Target, an AsnC/Lrp transcription regulator ligand-binding domain from Mesorhizobium: MTVRSSIGRDDKARWMRPSVATKIPIWIELEALTAGAVELFERSLQQHPEIEECYTVAGNPDYLLFVSVTAMQEFESLHRNVLSKLPGVRKIRTEFLLRRVLLRAFPD

Starting binder, a 72-residue miniprotein: MRRRKALLFRLPDDRFALAEMNGGVLTFWDSPKITREELEEEAAERGLEIEYFEADSFSEAFDAAVAELEAQ

Predicted structure:
Amino acid sequence: MTVRSSIGRDDKARWMRPSVATKIPIWIELEALTAGAVELFERSLQQHPEIEECYTVAGNPDYLLFVSVTAMQEFESLHRNVLSKLPGVRKIRTEFLLRRVLLRAFPD
Amino acid sequence: MRRRKALLFRLPDDRFALAEMNGGVLTFWDSPKITREELEEEAAERGLEIEYFEADSFSEAFDAAVAELEAQ
């Protein structure tokens, strides 16, 4: 069966249509929240400029990251080489925003 | 009572990912050490019914998830 070819990269480009770069929110839960674990994780983020923003969050999960990619292949590489290697990570939850329903400009 | 479906993907290198779609947001859960059983627990916690798939890459899992979950 070769049905997989119909789900190829052309189809994913249609469904996720980032212009130049799309920020992808990624929620991280750590295995432990000891000071050492937190410091190690946060220091590791400094080594990866692909991670544009990182916020601590109250409750669960522990962190919210934003990364920017121009294509899914780039995300897959980032996921394998960066996100999967971050120290102390228990769970990664990635949210792909498929369609922008509304965007308001707030000049002030 | 019909529950929303989640897709549990088997990926190369014995990795797994769980996908669901809610309100136009496609969500994937994984990690380097997460087991299939832990993803099954994640789906159960959220009241999702699992459908099992295989994909040759994360990109293929993404495309399949959009196709399967958007149709529900």
């Amino acid at each position: 069966m070769t049905v997989r070819s119909s789900i190829g990269r052309d189809d994913k480009a249609r469904w996720m249509r980032p212009s130049v770069a799309t920020k992808i929110p990624i929620w991280i839960e750590l295995e432990a929240l000891t000071a050492g674990a937190v410091e190690l994780f946060e220091r590791s983020l400094q080594q990866h400029p692909e991670i544009e923003e990182c916020y601590t969050v109250a409750g669960n999960p522990d962190y919210l990251l934003f990364v920017s990619v121009t294509a899914m292949q780039e995300f897959e590489s980032l996921h394998r080489n960066v996100l999967s290697k971050l120290p102390g990570v228990r769970k990664i939850r990635t949210e792909f925003l498929l369609r922008r329903v509304l965007l308001r400009a707030f000049p002030d | 009572m019909r529950r929303r479906k989640a897709l549990l993907f088997r990926l190369p290198d014995d990795r797994f990912a769980l996908a669901e779609m809610n309100g136009g947001v496609l969500t994937f859960w994984d990690s380097p050490k997460i087991t299939r059983e832990e993803l099954e627990e994640e789906a159960a916690e959220r009241g999702l019914e699992i459908e099992y798939f295989e994909a040759d890459s994360f990109s293929e899992a993404f495309d399949a998830a959009v196709a399967e979950l958007e149709a529900q």

The binder's third strand paired with the target strand spanning Ile92 to Phe96. Beside it, the binder's second helix lay against target Met72, Phe75, Glu76 and Phe96. All structures and outcomes came from computational prediction, and binding was never measured.

## Mutant 1

Phe28→Glu + Glu42→Gln was predicted to underperform the running best, initially the starting design. In the third strand, Glu28 kept the backbone pairing with target Thr94 and added a hydrogen bond to it, but placed a charge against target Phe96. In the first helix, neutral Gln42 lost the salt bridge to target Lys91. Either change could have been responsible.

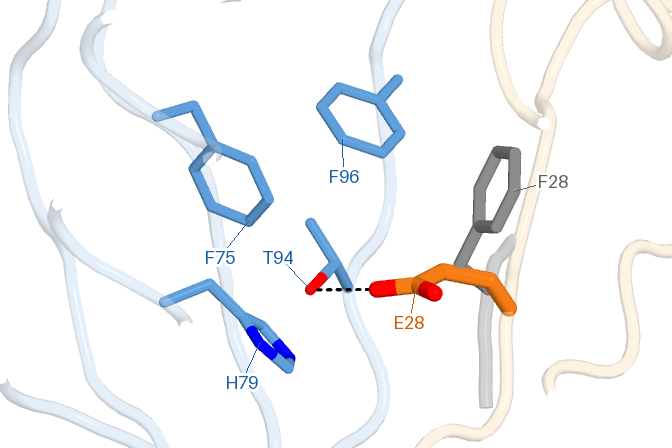
Phe28→Glu near target Thr94 and Phe96, with the old side chain gray, the new one orange and target residues blue. Only one of the repeated predictions is pictured each time, with dashes for its possible hydrogen bonds; the discussion ignores those that don't recur across predictions.

## Mutant 2

Introducing Ser59→Met + Ala67→Tyr left predicted affinity about the same, and neither change was kept. In the second helix, position 59 traded a hydrogen bond to target Glu76 for packing on target Met72, possibly an even exchange. Tyr67 only grazed the target.

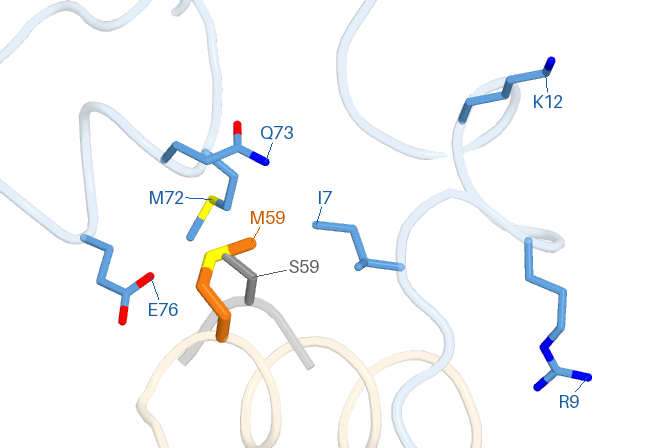
Ser59→Met with target Met72 and Glu76.

## Mutant 3

Relative to the running best, Gly24→Phe + Phe58→Leu weakened the modelled interaction. Phe24, in a loop, gained a backbone hydrogen bond to target Leu98. Leu58 reached target His79 but lost Met72, Phe96 and the backbone hydrogen bond to Glu76, suggesting that leucine was too small to span this largely hydrophobic patch.

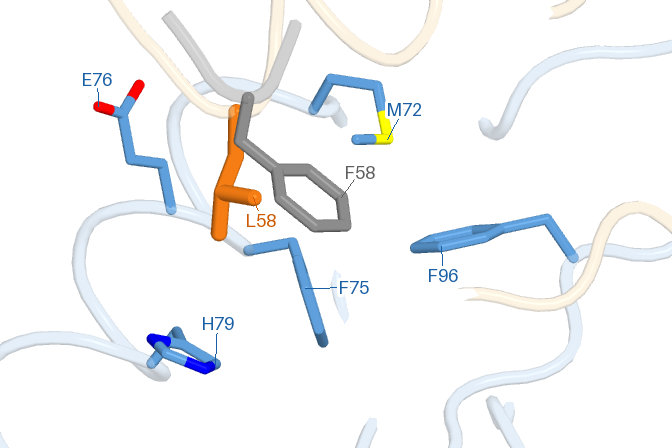
Phe58→Leu among target Met72, Phe75, Glu76, His79 and Phe96.

## Mutant 4

With Val25→Leu + Asp63→Glu, predicted binding fell. Val25, in the third strand, had touched target Glu95 and Leu97, whereas leucine retained only Leu97. The longer Glu63, in the second helix, lost contact with target Lys12. The two losses could not be separated.

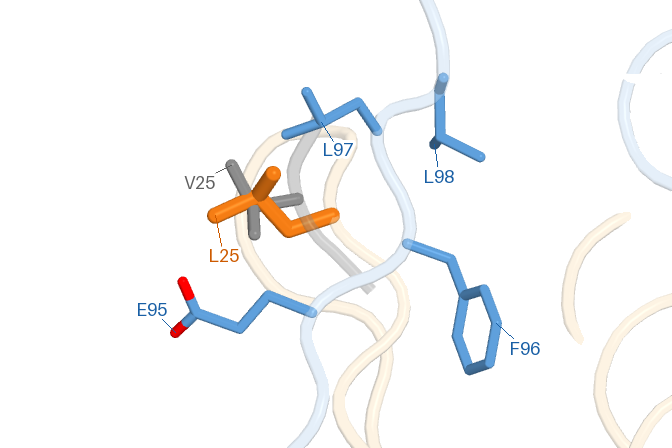
Val25→Leu beside target Glu95 and Leu97.

## Mutant 5

Here Phe28→Met + Glu42→Ala lowered computed binding. Met28 preserved both the pairing with target Thr94 and the packing on Phe96, while Ala42 could not bridge to target Lys91. As in mutant 1, removal of that charge pair was a plausible cause.

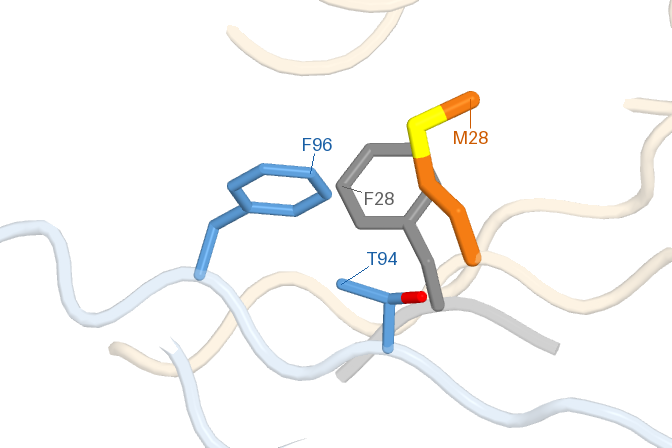
Phe28→Met with target Thr94 and Phe96.

## Mutant 6

Asp30→Glu + Phe62→Met fell short of the running best in the prediction. Glu30, in the third strand, retained its hydrogen bonds to target His79 and Ile92 and added packing on Ile92. Met62, in the second helix, still touched target Met72 and Phe96 but not Leu98. Losing the ring may have mattered, although neither change was tested alone.

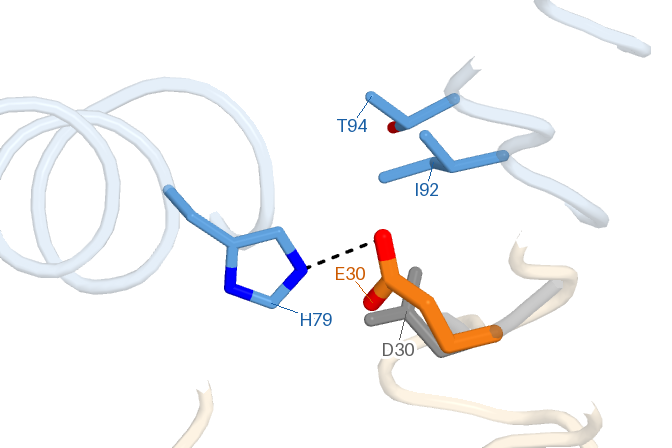
Asp30→Glu near target His79 and Ile92.

## Mutant 7

Introducing Arg15→Leu + Phe62→Trp left expected affinity essentially unchanged, and the pair was not retained. Position 15, in the second strand, lost only a marginal contact with target Ser84. Like methionine, Trp62 touched target Met72 and Phe96 without Leu98, so losing Leu98 alone seemed insufficient to explain mutant 6.

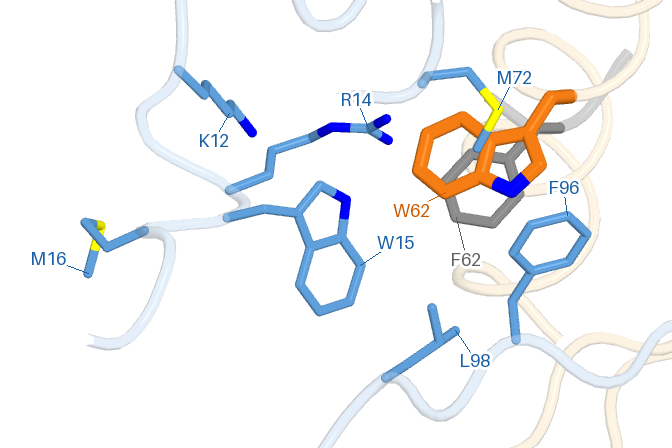
Phe62→Trp with target Met72, Phe96 and Leu98.

## Mutant 8

Compared with the running best, Trp29→Phe + Val66→Leu strengthened the predicted interaction, and both changes were carried forward. Phe29 lay against target Arg93, as tryptophan had. In the second helix, Val66 had scarcely reached the target, whereas the longer Leu66 packed on target Leu98. This added hydrophobic contact was the likelier, though unisolated, source of the gain.

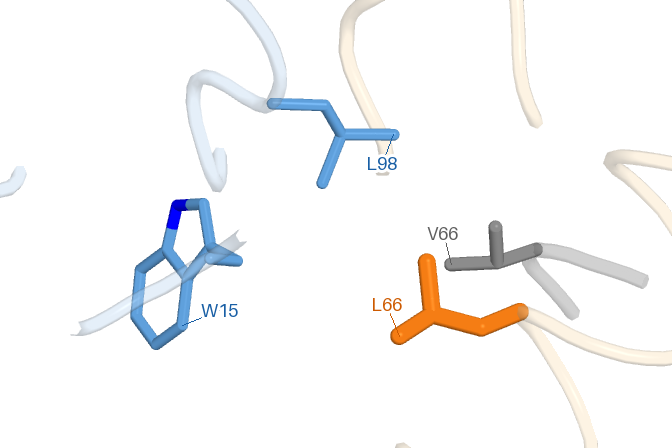
Val66→Leu near target Trp15 and Leu98.

## Mutant 9

For Ser31→Asp + Arg36→Met, modelled binding went down. Loop residue 31 shifted its hydrogen bond from the backbone of target Arg90 to that of Ile92, while position 36 had no stable contact before or after. Salt bridges from binder Lys33 to target Glu31 and binder Glu42 to target Lys91 disappeared, perhaps because the added negative charge disturbed the local pairing.

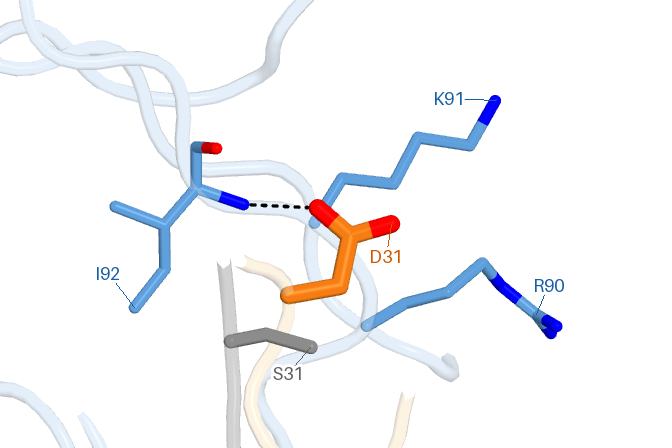
Ser31→Asp beside target Arg90, Lys91 and Ile92.

## Mutant 10

Here Tyr52→Ile + Leu66→Ala reduced predicted binding. Tyr52, in the fourth strand, had packed on target Met1 and Val3 and paired with the backbone of Arg4, and isoleucine did neither. Ala66 lost target Leu98, consistent with a need for length at this position, although either change could have accounted for the decline.

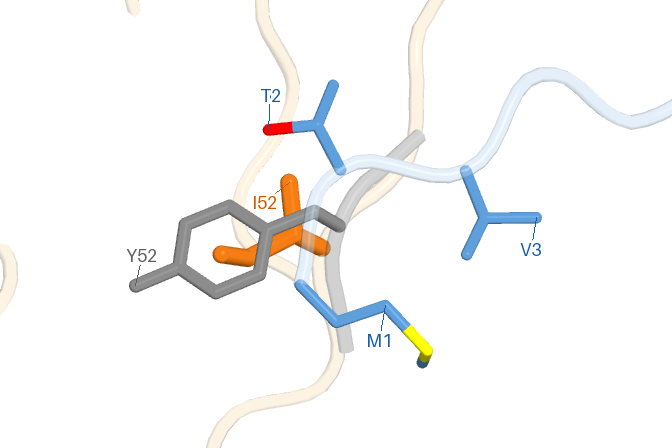
Tyr52→Ile near target Met1, Thr2 and Val3.

## Mutant 11

Gly24→Asn + Val25→Leu was computed to underperform the running best. In this background Gly24 made a backbone hydrogen bond to target Leu98, which asparagine lost. Leu25 only skimmed target Glu95 and Leu97, where valine had packed. Together with mutant 4, this suggested that the β-branched valine, well suited to strands, fitted better.

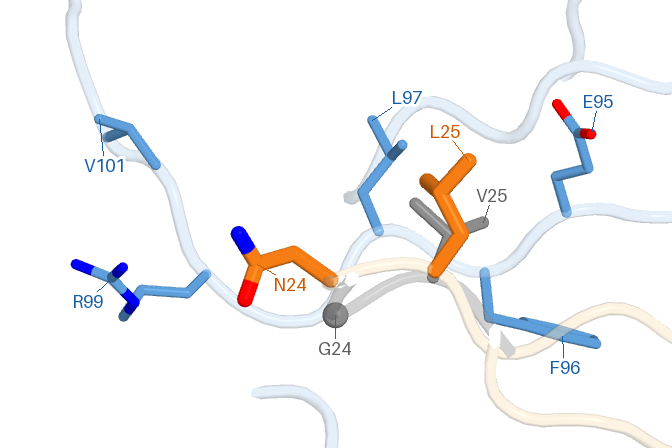
Gly24→Asn + Val25→Leu along target Glu95, Phe96, Leu97 and Arg99.

## Mutant 12

Introducing Phe53→Asp + Phe58→Tyr increased predicted affinity, and this mutant became the running best. Position 53, in the fourth strand, gave up its contacts with target Arg4 and Ser6. Tyr58 kept every contact of phenylalanine and added target His79. A ring with a polar tip may have suited this partly polar patch, but its contribution was not isolated.

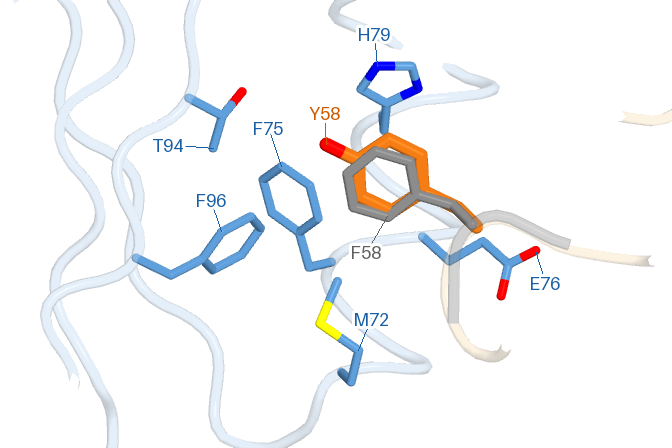
Phe58→Tyr among target Met72, Phe75, Glu76, His79 and Phe96.

## Mutant 13

Against the running best, Phe28→Met made the modelled interaction neither stronger nor weaker and was not adopted. Methionine again preserved the contacts with target Thr94 and Phe96. Its tolerance here, albeit in a later background, pointed to Glu42→Ala as the costly change in mutant 5.

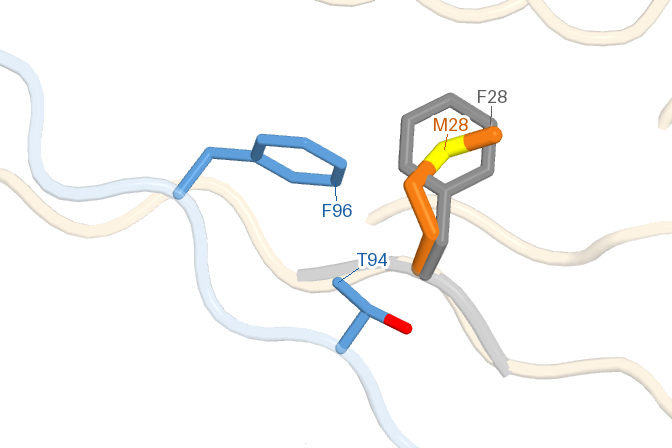
Phe28→Met beside target Thr94 and Phe96.

## Mutant 14

With Ser31→Gly, predicted binding rose, and the change was kept. Glycine gave up the hydrogen bond to the backbone of target Arg90, but neighboring binder Pro32 gained packing on target Val89. Glycine's backbone freedom may have let the loop settle more favorably than serine or aspartate allowed.

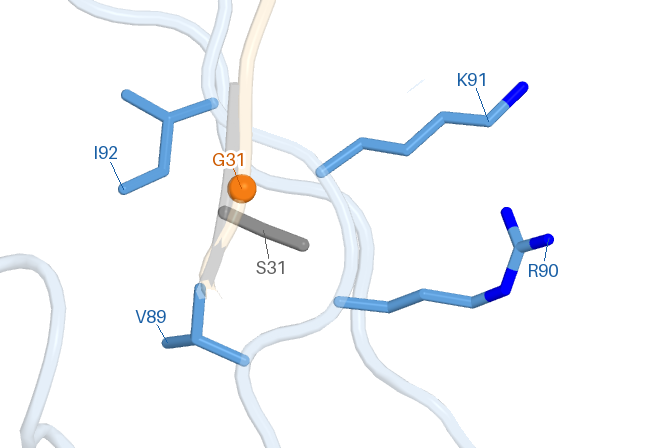
Ser31→Gly near target Val89, Arg90, Lys91 and Ile92.

## Mutant 15

Here Gly31→Ser + Tyr58→Leu sharply lowered computed binding. Serine restored the hydrogen bond to target Arg90, but binder Pro32 lost target Val89. Leu58 retained target Glu76 and His79 while losing Met72, Phe75 and Phe96. The large drop probably combined reversal of the preceding gain with an underfilled hydrophobic patch, as in mutant 3.

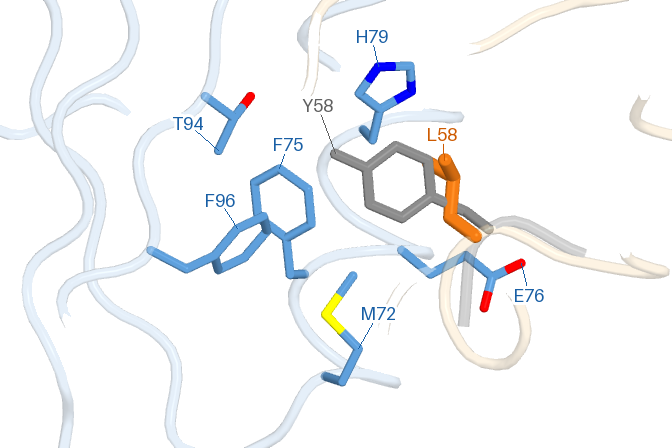
Tyr58→Leu among target Met72, Phe75, Glu76, His79 and Phe96.

## Mutant 16

Phe62→Tyr was predicted to match the running best and was not kept. Tyrosine maintained the packing on target Met72 and Phe96 but lost Trp15, which Phe62 touched in this background. As with tryptophan, a different aromatic ring appeared to be adequate.

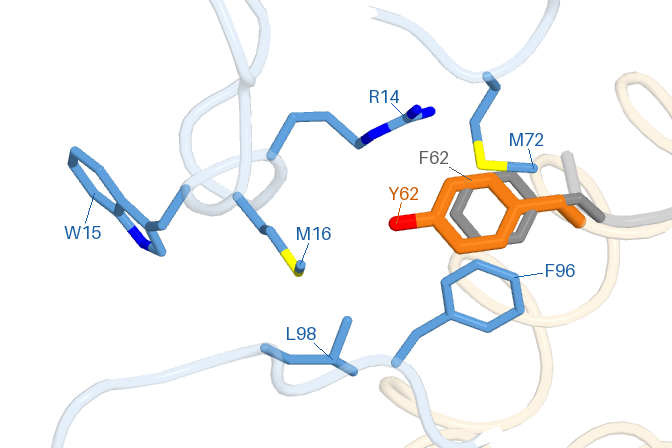
Phe62→Tyr near target Trp15, Met72 and Phe96.

## Mutant 17

Introducing Thr27→Arg + Ser59→Asp left modelled affinity about level, and the running best stood. In the third strand, position 27 exchanged packing on target Arg93 for a salt bridge to Glu95. Asp59 kept the backbone hydrogen bond to target Glu76, lost the side-chain one and touched Met72. These gains and losses may have cancelled, or each may have mattered little.

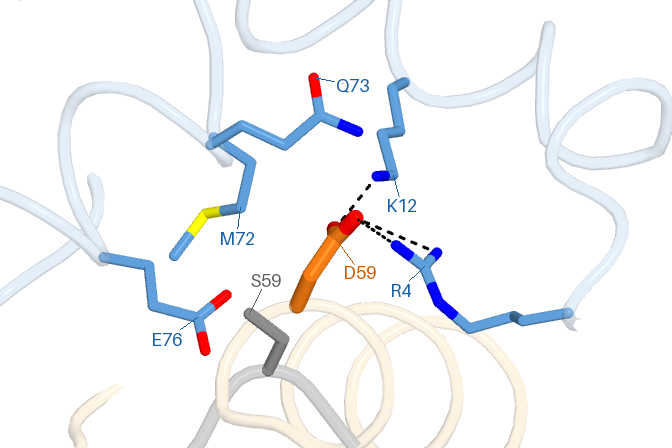
Ser59→Asp with target Met72 and Glu76.

## Final design and target preferences

Mutant 14 was the best design overall: MRRRKALLFRLPDDRFALAEMNGGVLTFFDGPKITREELEEEAAERGLEIEYDEADSYSEAFDAALAELEAQ

It carried Trp29→Phe + Ser31→Gly + Phe53→Asp + Phe58→Tyr + Val66→Leu and was predicted to bind far better than the starting design, with a confidently modelled interface.

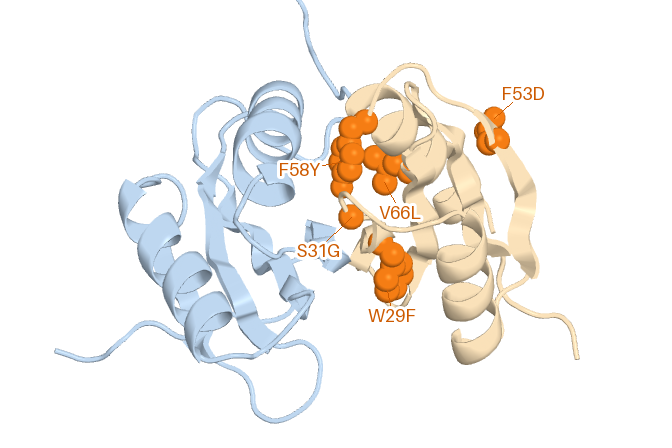
The whole final complex, with the target pale blue, the binder pale orange and side chains that differ from the start as orange spheres.

The predictions favored a binder whose residues 24 to 30 paired with the backbone of target Ile92, Thr94, Phe96 and Leu98, with hydrophobic side chains covering the adjacent surface. They favored aromatic rings at binder positions 58 (Tyr or Phe) and 62 (Phe, Tyr or Trp) against target Met72 and Phe96, with Phe or Met at 28 and leucine at 66 reaching target Leu98. They also favored valine at 25, glycine in the loop at 31 and glutamate at 42 opposite target Lys91. Position 59 appeared permissive.

The changes to avoid were leucine at 25 or 58, aspartate at 31, alanine at 66 and loss of the charge at 42. Each was tested only alongside another change, so these cautions remained inferences from the predictions.